An arginine sat in a loop beside the binding site, its positive charge bordering strands that carried valine, leucine and tyrosine. It belonged to our target, the epsilon subunit of the F0F1-type ATP synthase from Paracholeplasma. Every structure and binding effect here was inferred by computation, and none was observed in an experiment.

The target sequence was: MILNVYNYQGLIEKVEIDKLIVSSENGQIAILSNHLPIVQTIRHGYFQTITNNVSNYYVCYKATVEFINNEVSILAIDCQKGHTLEEAKLNSEASYQKKMLAVKEESTHNLQLERDLRENIRKAQAGNL

The starting minibinder, 63 residues long, was: NIEETAKKIEKIMRRIAKALPDKNVFIKVEKLSDGGYEFVLDIEDDDGDDFLIDFRKEKKKSN

Co-folded model of the target and the binder:
């Protein structure tokens, strides 16, 4: 089945997977190709992908998981990947701290800092596309 | 390709709403004045406790 992950940057992940395990405040559910269509919400949690017995972990803050027609579509405010759950948690914490720093900087110098950050992101996107 | 991405996200949001006929689902896709987009998906639970995803894709500006 195909995993698609979207956030504010757009599509950030598109990979083929064998199995998805969603762990959230709603409990744990396993999704395979023969699973019925389902939608799940994740306020705080993670999902684990399994491909050829290799696991990856995605720690999420506010996401929806939609499975239909052998495709998983995830819309996430924040979703960070790791090869272990601990690595994904660390990446999620780093992402949260960056967002909190951006909010703090909005007071007096936010216009200039925003322009600098946008220019750095623009350069990365132009070189990456 | 911000417009292509926005259409894909809107399509996913509408499929989610269709899969949840027993819940009140609010969807907003708004083109911003700078050419970016704002996306809102609000899913109301049975208890009236909302699950809200609200994110903004901004179009980068030079100068």
């Amino acid at each position: 089945m195909i995993l698609n992950v979207y956030n504010y940057q757009g599509l950030i992940e598109k990979v083929e997977i064998d199995k998805l395990i969603v762990s959230s405040e709603n409990g744990q559910i396993a999704i395979l190709s023969n699973h019925l269509p389902i939608v799940q919400t994740i306020r705080h949690g993670y999902f684990q992908t399994i491909t050829n017995n290799v696991s990856n972990y995605y720690v999420c803050y506010k996401a929806t998981v939609e499975f239909i027609n052998n495709e998983v579509s995830i819309l996430a405010i924040d979703c960070q990947k790791g090869h272990t759950l601990e690595e994904a948690k660390l990446n999620s914490e780093a992402s949260y701290q960056k967002k909190m720093l951006a909010v703090k900087e909005e007071s007096t110098h936010n216009l200039q800092l925003e322009r600098d950050l946008r220019e750095n992101i623009r350069k990365a996107q132009a070189g990456n596309l | 390709n911000i417009e292509e991405t926005a259409k894909k996200i809107e399509k996913i949001m509408r499929r989610i709403a269709k899969a949840l006929p027993d819940k009140n689902v609010f969807i907003k896709v708004e083109k911003l004045s700078d050419g970016g987009y704002e996306f809102v998906l609000d899913i109301e639970d049975d208890d009236g406790d909302d699950f809200l995803i609200d994110f903004r894709k901004e179009k980068k500006k030079s100068n």

The binder's first helix lay across the target's Tyr6, Val39, Glu66 and Leu75. Its third strand ran from the target's Arg43, the arginine we began with, past Lys62 and Ala63 to a loop containing Tyr8. Every replacement was made in the binder, and each design was compared with the current lead, initially this starting sequence.

With histidine in place of Ile16, in the helix, computed binding went down. Isoleucine had rested against the target's Val39 and Glu66. Histidine touched Val39 and Thr64, but the binder shifted, and its Ile12 and Leu20 lost hydrophobic contacts. New salt bridges elsewhere apparently could not compensate for a polar ring at this greasy spot.

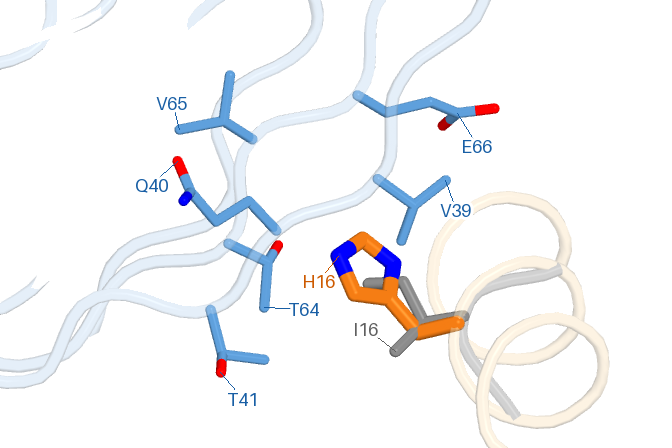
Histidine in place of Ile16 near the target's Val39, Thr64 and Glu66, with the old side chain gray, the new one orange and target residues blue. Each close-up shows one of several predicted models, with close polar atoms joined by dashes; the text goes by what most predictions agree on, which may be fewer bonds.

Threonine in place of Arg56, on the third strand, left predicted binding essentially unchanged. Both side chains only grazed the target's Tyr8, so the long, charged arginine had probably contributed little.

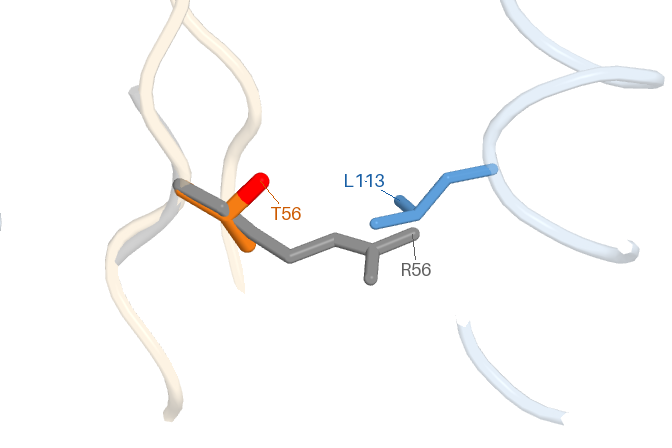
Threonine in place of Arg56, shown with the target's Leu113.

The next design put glycine in place of Asp50, tryptophan in place of Arg56 and asparagine in place of Ser62, and computed binding held steady. Loop position 50 hydrogen-bonded to the target's Arg43 through its backbone, which glycine could do equally well. Tryptophan reached the target's Ser107 without evident benefit, while the binder's loop position 62 made no lasting contact.

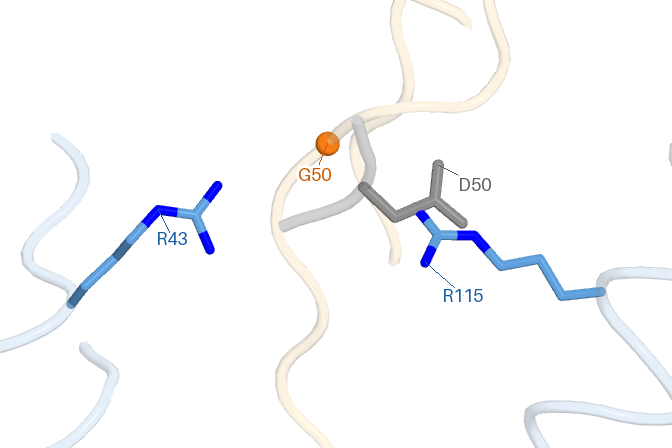
Glycine in place of Asp50, with the target's Arg43 and Arg115.

Histidine in place of Arg15, in the helix, also made little difference to predicted binding. The salt bridge to the target's Glu66 became a hydrogen bond, and packing against that glutamate persisted. A polar partner seemed sufficient here, even without a full positive charge.

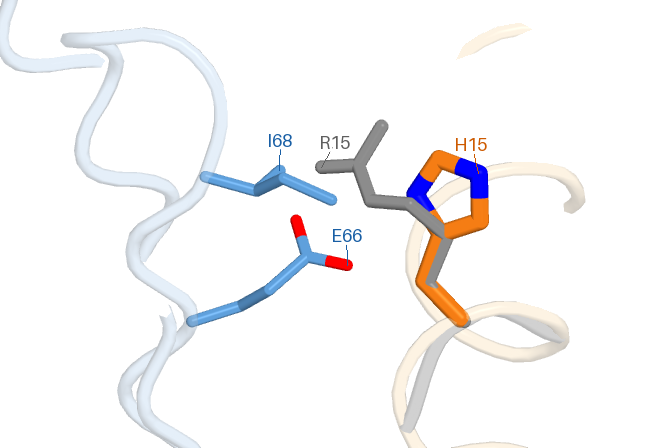
Histidine in place of Arg15, beside the target's Glu66 and Ile68.

A design with glutamate in place of Ile12, alanine in place of Leu20 and aspartate in place of Glu58 was expected to be a much weaker binder. It found no reliable position on the target, so its contacts could not be read. In the lead, helix residue Ile12 covered the target's Tyr6, Ser73 and Leu75, and loop residue Leu20 touched Val39, while Glu58 made no consistent contact. Burying a charge at position 12 was a plausible cause, though it was not tested alone.

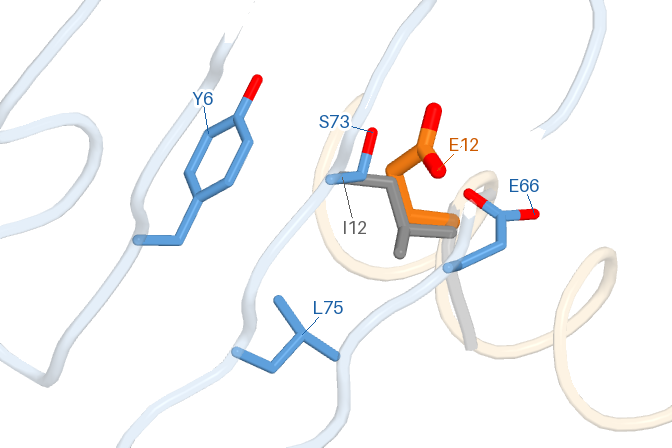
Glutamate in place of Ile12, laid onto the earlier pose near the target's Tyr6, Ser73 and Leu75.

Methionine in place of Lys57, on the third strand, was predicted to boost binding greatly. Lysine had made a hydrogen bond to the backbone of the target's Gln9. Methionine instead lay along Tyr8, Gln9 and Gly10. A flexible, nonpolar side chain could presumably cover this loop without the cost of pulling a charge out of water. This design became the current lead.

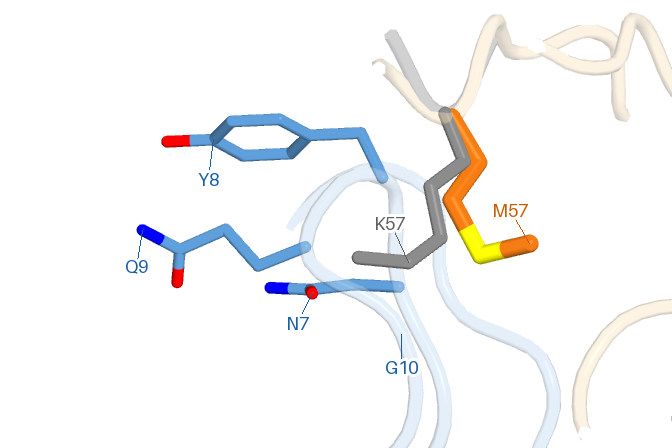
Methionine in place of Lys57, alongside the target's Tyr8, Gln9 and Gly10.

With glutamate in place of Lys60, computed binding stayed about level. This loop lysine had merely brushed the target's Gln9, and glutamate made no stable contact, consistent with a position too peripheral for its charge to matter.

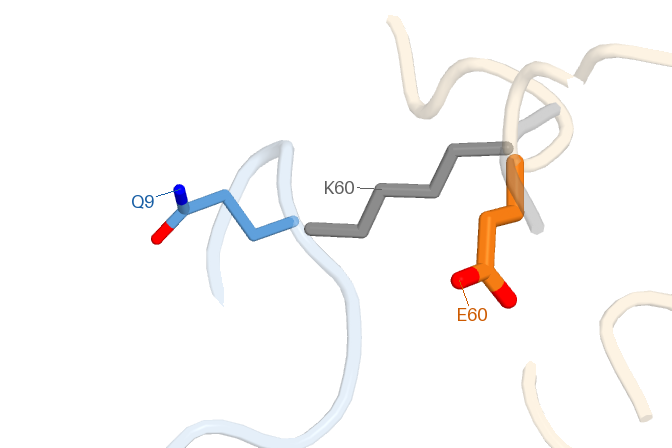
Glutamate in place of Lys60, with the target's Gln9.

Arginine in place of Ile53, on the third strand, made predicted binding much weaker. Isoleucine had nestled against the target's Lys62 and Ala63. Arginine kept no steady hold, and the binder's Ile9 also lost the target's Leu75. A long, positive side chain was probably ill suited to a largely nonpolar patch flanked by a lysine.

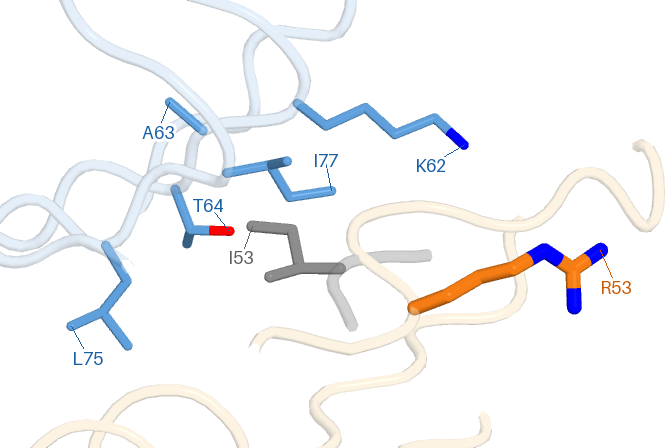
Arginine in place of Ile53, near the target's Lys62, Ala63 and Leu75.

Computed binding also fell sharply with lysine in place of Ile12, glutamate in place of Arg15 and lysine in place of Leu52. In the helix, the new Lys12 formed a salt bridge with the target's Glu71 and a hydrogen bond with Ser73, but gave up Tyr6 and Leu75. Glu15 brought a negative charge close to the target's Glu66, where arginine had been attracted. Strand position 52 remained marginal. Lost hydrophobic cover and charge repulsion could both have contributed.

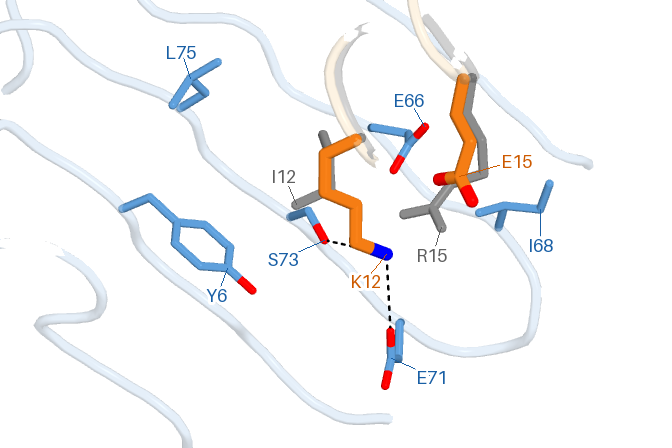
Lysine in place of Ile12 and glutamate in place of Arg15, with the target's Tyr6, Glu66, Glu71, Ser73 and Leu75.

Proline in place of Glu44, leucine in place of Phe51 and valine in place of Leu52 together gave stronger predicted binding. At strand position 51, leucine kept the target's Thr41, Arg43 and Lys62 but relinquished Ile42, Ala63 and Thr64. Loop position 44 and strand position 52 had little or no contact before or after. Meanwhile, the binder's Asp45 gained a salt bridge to Arg43, its Asp49 a backbone hydrogen bond to the same arginine, and its Ile53 a contact with Thr64. The neighboring loop may have settled better, although no single replacement could be credited. All three were carried forward in the new lead.

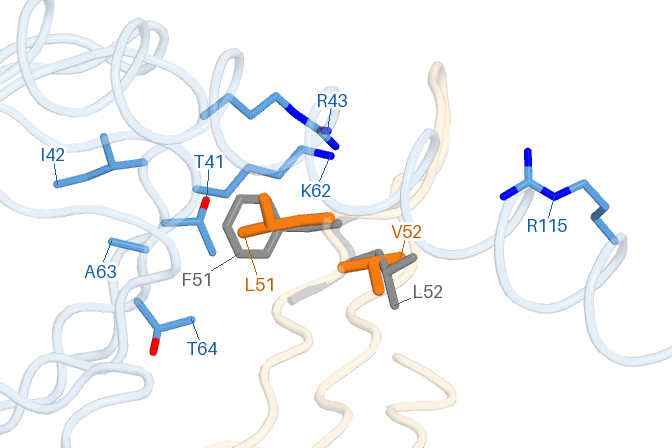
Leucine in place of Phe51 and valine in place of Leu52, near the target's Thr41, Arg43 and Lys62.

Leucine in place of Ile9, in the helix, was predicted to diminish binding. Isoleucine had spanned the target's Tyr6 and Leu75, whereas leucine reached only Tyr6. The binder's Thr5 and Ile16 also lost contacts, though Leu20 and Ile53 gained some. Since the two side chains were equal in size, the position of the branch probably mattered.

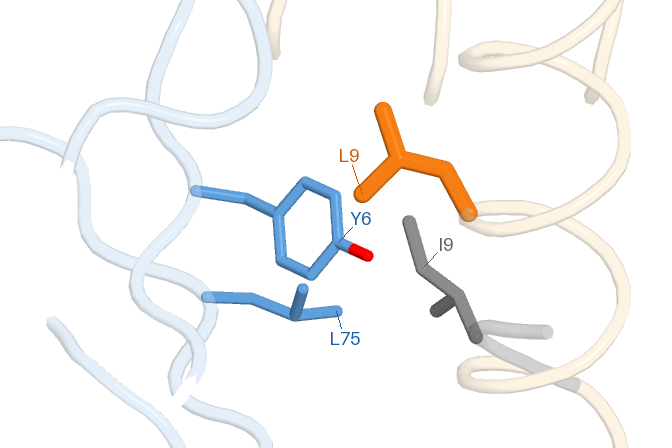
Leucine in place of Ile9, beside the target's Tyr6 and Leu75.

With valine in place of Ile16, alanine in place of Leu41 and histidine in place of Asp45, computed binding went down. The shorter valine kept the target's Val39 and Thr64 but missed Glu66. Alanine lost the faint contacts that Leu41 had made from the second strand, and histidine leaned on the target's Arg43 without aspartate's salt bridge. Any of these losses might have counted.

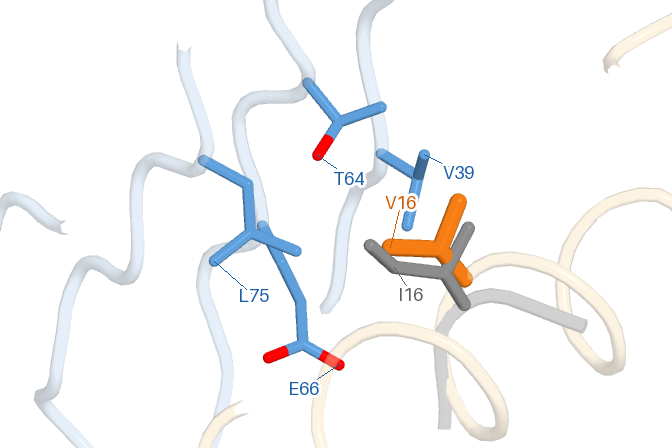
Valine in place of Ile16, with the target's Val39, Thr64 and Glu66.

Asparagine in place of Leu51 yielded a design expected to be a far weaker binder. Asparagine hydrogen-bonded to the target's Thr41 but no longer lay against Arg43 or Lys62, and the binder's Asp49 lost its backbone bond to Arg43. Arginine and lysine have long hydrocarbon stems, which leucine likely covered better than a small amide could.

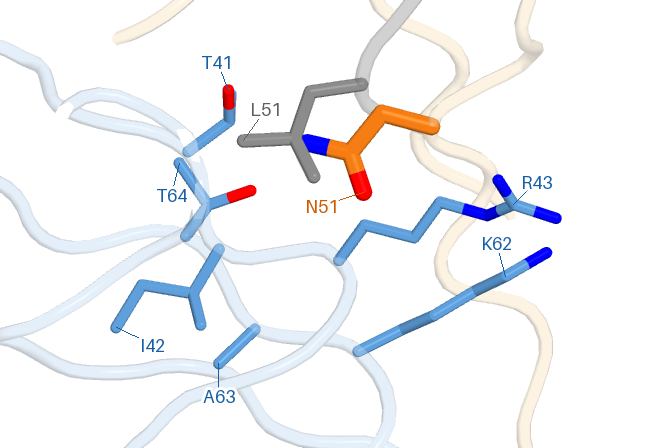
Asparagine in place of Leu51, near the target's Thr41, Arg43 and Lys62.

Tyrosine in place of Ala19, tryptophan in place of Leu51 and asparagine in place of Phe55 lowered computed binding steeply. From the helix, tyrosine reached the target's Pro37, Val39 and Ile68, where alanine had scarcely touched Val39. Tryptophan spread onto Ile42, Ala63 and Thr64 and hydrogen-bonded to the Ile42 backbone. On the third strand, asparagine kept the target's Tyr8 and bonded to the Ala76 backbone, but lost Asn7. The binder's Ile53 also moved from Lys62 and Thr64 toward Leu75 and Ile77. That rearrangement or the missing phenylalanine ring may have outweighed the gains.

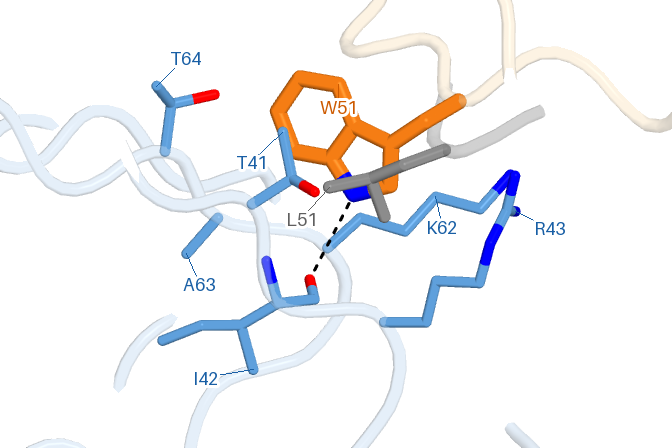
Tryptophan in place of Leu51, with the target's Thr41, Ile42, Arg43, Lys62, Ala63 and Thr64.

Predicted binding was much weaker with tyrosine in place of Leu51, tyrosine in place of Phe55 and glutamine in place of Arg56. Tyr51 added hydrogen bonds to the backbone of the target's Ile42 and Ala63, Tyr55 retained Asn7 and Tyr8, and position 56 stayed at the fringe. These contacts did not explain the drop.

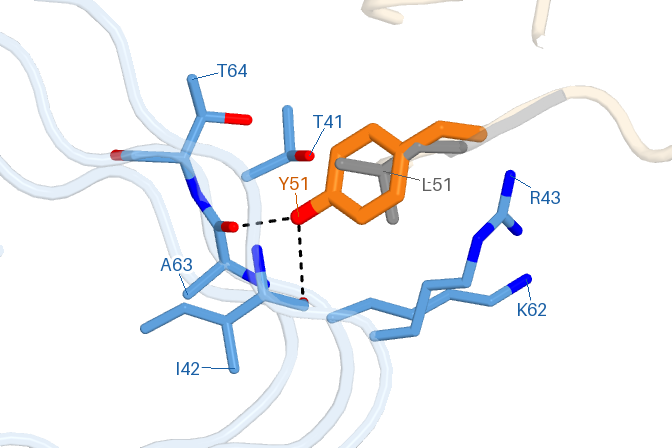
Tyrosine in place of Leu51, among the target's Thr41, Ile42, Arg43, Lys62 and Ala63.

Another design combined isoleucine in place of Leu51, valine in place of Ile53 and glutamate in place of Arg56, and was expected to be a weaker binder. Ile51 and Val53 both let go of the target's Lys62, and valine also traded Thr64 for Leu75 and Ala76. Glu56 hardly met the target. Uncovering the lysine's stem was one possible reason.

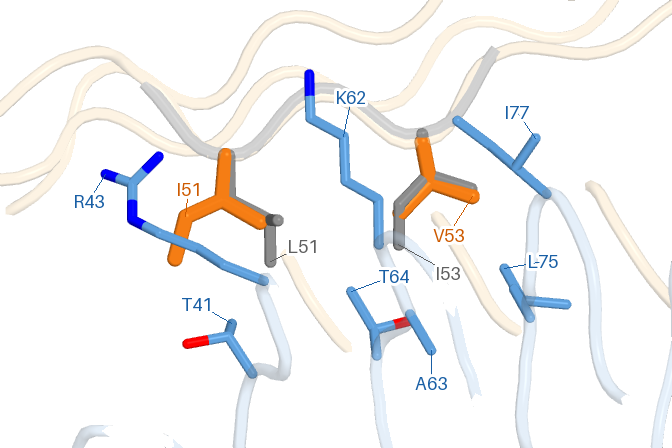
Isoleucine in place of Leu51 and valine in place of Ile53, with the target's Thr41, Arg43, Lys62, Ala63 and Leu75.

Glutamate in place of Leu51, isoleucine in place of Phe55 and lysine in place of Arg56 were together predicted to diminish binding greatly. Glutamate formed a salt bridge with the target's Arg43 but abandoned Thr41 and Lys62, and the binder's Asp49 again lost its backbone bond. Ile55 kept Tyr8 while exchanging Asn7 for Leu75 and Ala76, and Lys56 remained peripheral. The pattern at position 51 resembled that with asparagine, though position 55 could have shared the blame.

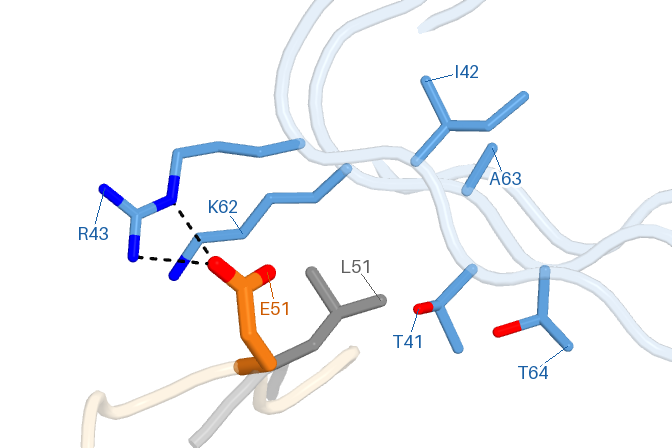
Glutamate in place of Leu51, beside the target's Thr41, Arg43 and Lys62.

With leucine in place of Ile16, valine in place of Ile43 and glycine in place of Asp54, computed binding declined. Leu16 exchanged the target's Glu66 for Thr41, and the binder's Ile12 lost Leu75. Val43, on the second strand, moved into closer contact with Thr41, while position 54 still only skimmed the target's Ile77. The helix may have sat less snugly, or glycine may have loosened the third strand.

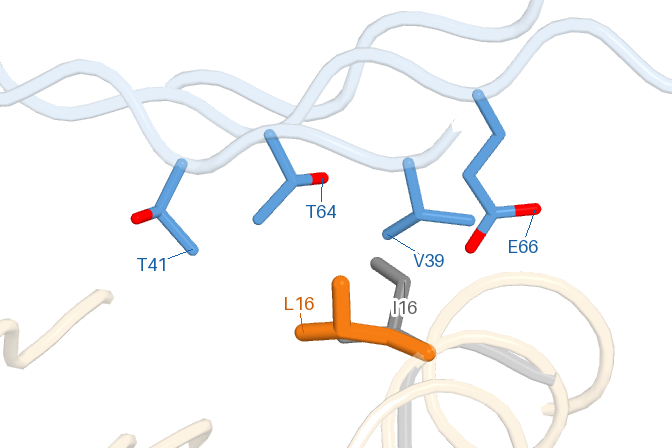
Leucine in place of Ile16, near the target's Val39, Thr41, Thr64 and Glu66.

Lysine in place of Arg56, on its own, left predicted binding about the same. It preserved both the charge and the glancing contact with the target's Tyr8.

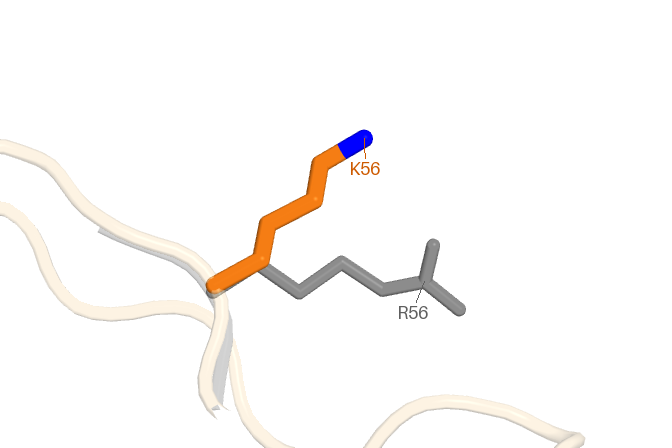
Lysine in place of Arg56, with no target residue close enough to be drawn.

The best design overall therefore carried methionine in place of Lys57, proline in place of Glu44, leucine in place of Phe51 and valine in place of Leu52. It was expected to be a far stronger binder than the starting design, and its interface was modelled with confidence.

Its sequence was: NIEETAKKIEKIMRRIAKALPDKNVFIKVEKLSDGGYEFVLDIPDDDGDDLVIDFRMEKKKSN

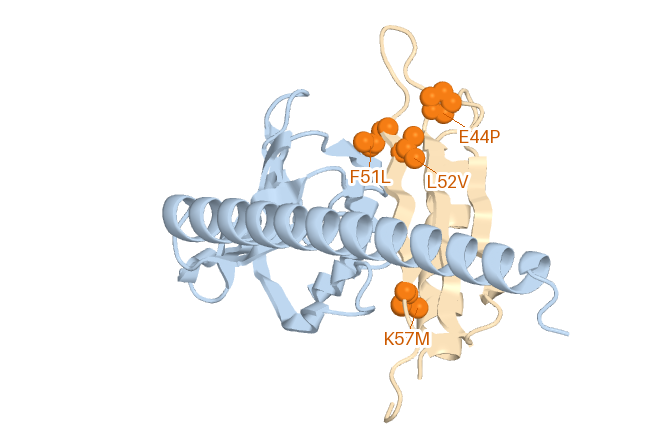
The final complex, with the target pale blue, the binder pale orange and side chains that differ from the start as orange spheres.

So what did this target want? On the binder's helix, the predictions favored isoleucine at positions 9, 12 and 16, over the target's Tyr6, Leu75 and Val39, with arginine or histidine at 15 facing Glu66. On the third strand, they favored leucine at 51 against the target's Thr41, Arg43 and Lys62, isoleucine at 53, phenylalanine at 55 and, most clearly, methionine at 57 along the Tyr8 loop. The preferences at 12 and 55 rested only on combined replacements. The binder's loop held the target's Arg43 through Asp45 and the backbone at 49 and 50, while positions 56 and 60 tolerated change.

The predictions argued against polar or charged side chains at the binder's hydrophobic positions, even when they offered a new hydrogen bond or salt bridge, and probably against an acid facing the target's Glu66. They also counselled care with similar nonpolar side chains, since even leucine in place of Ile9 lowered computed binding.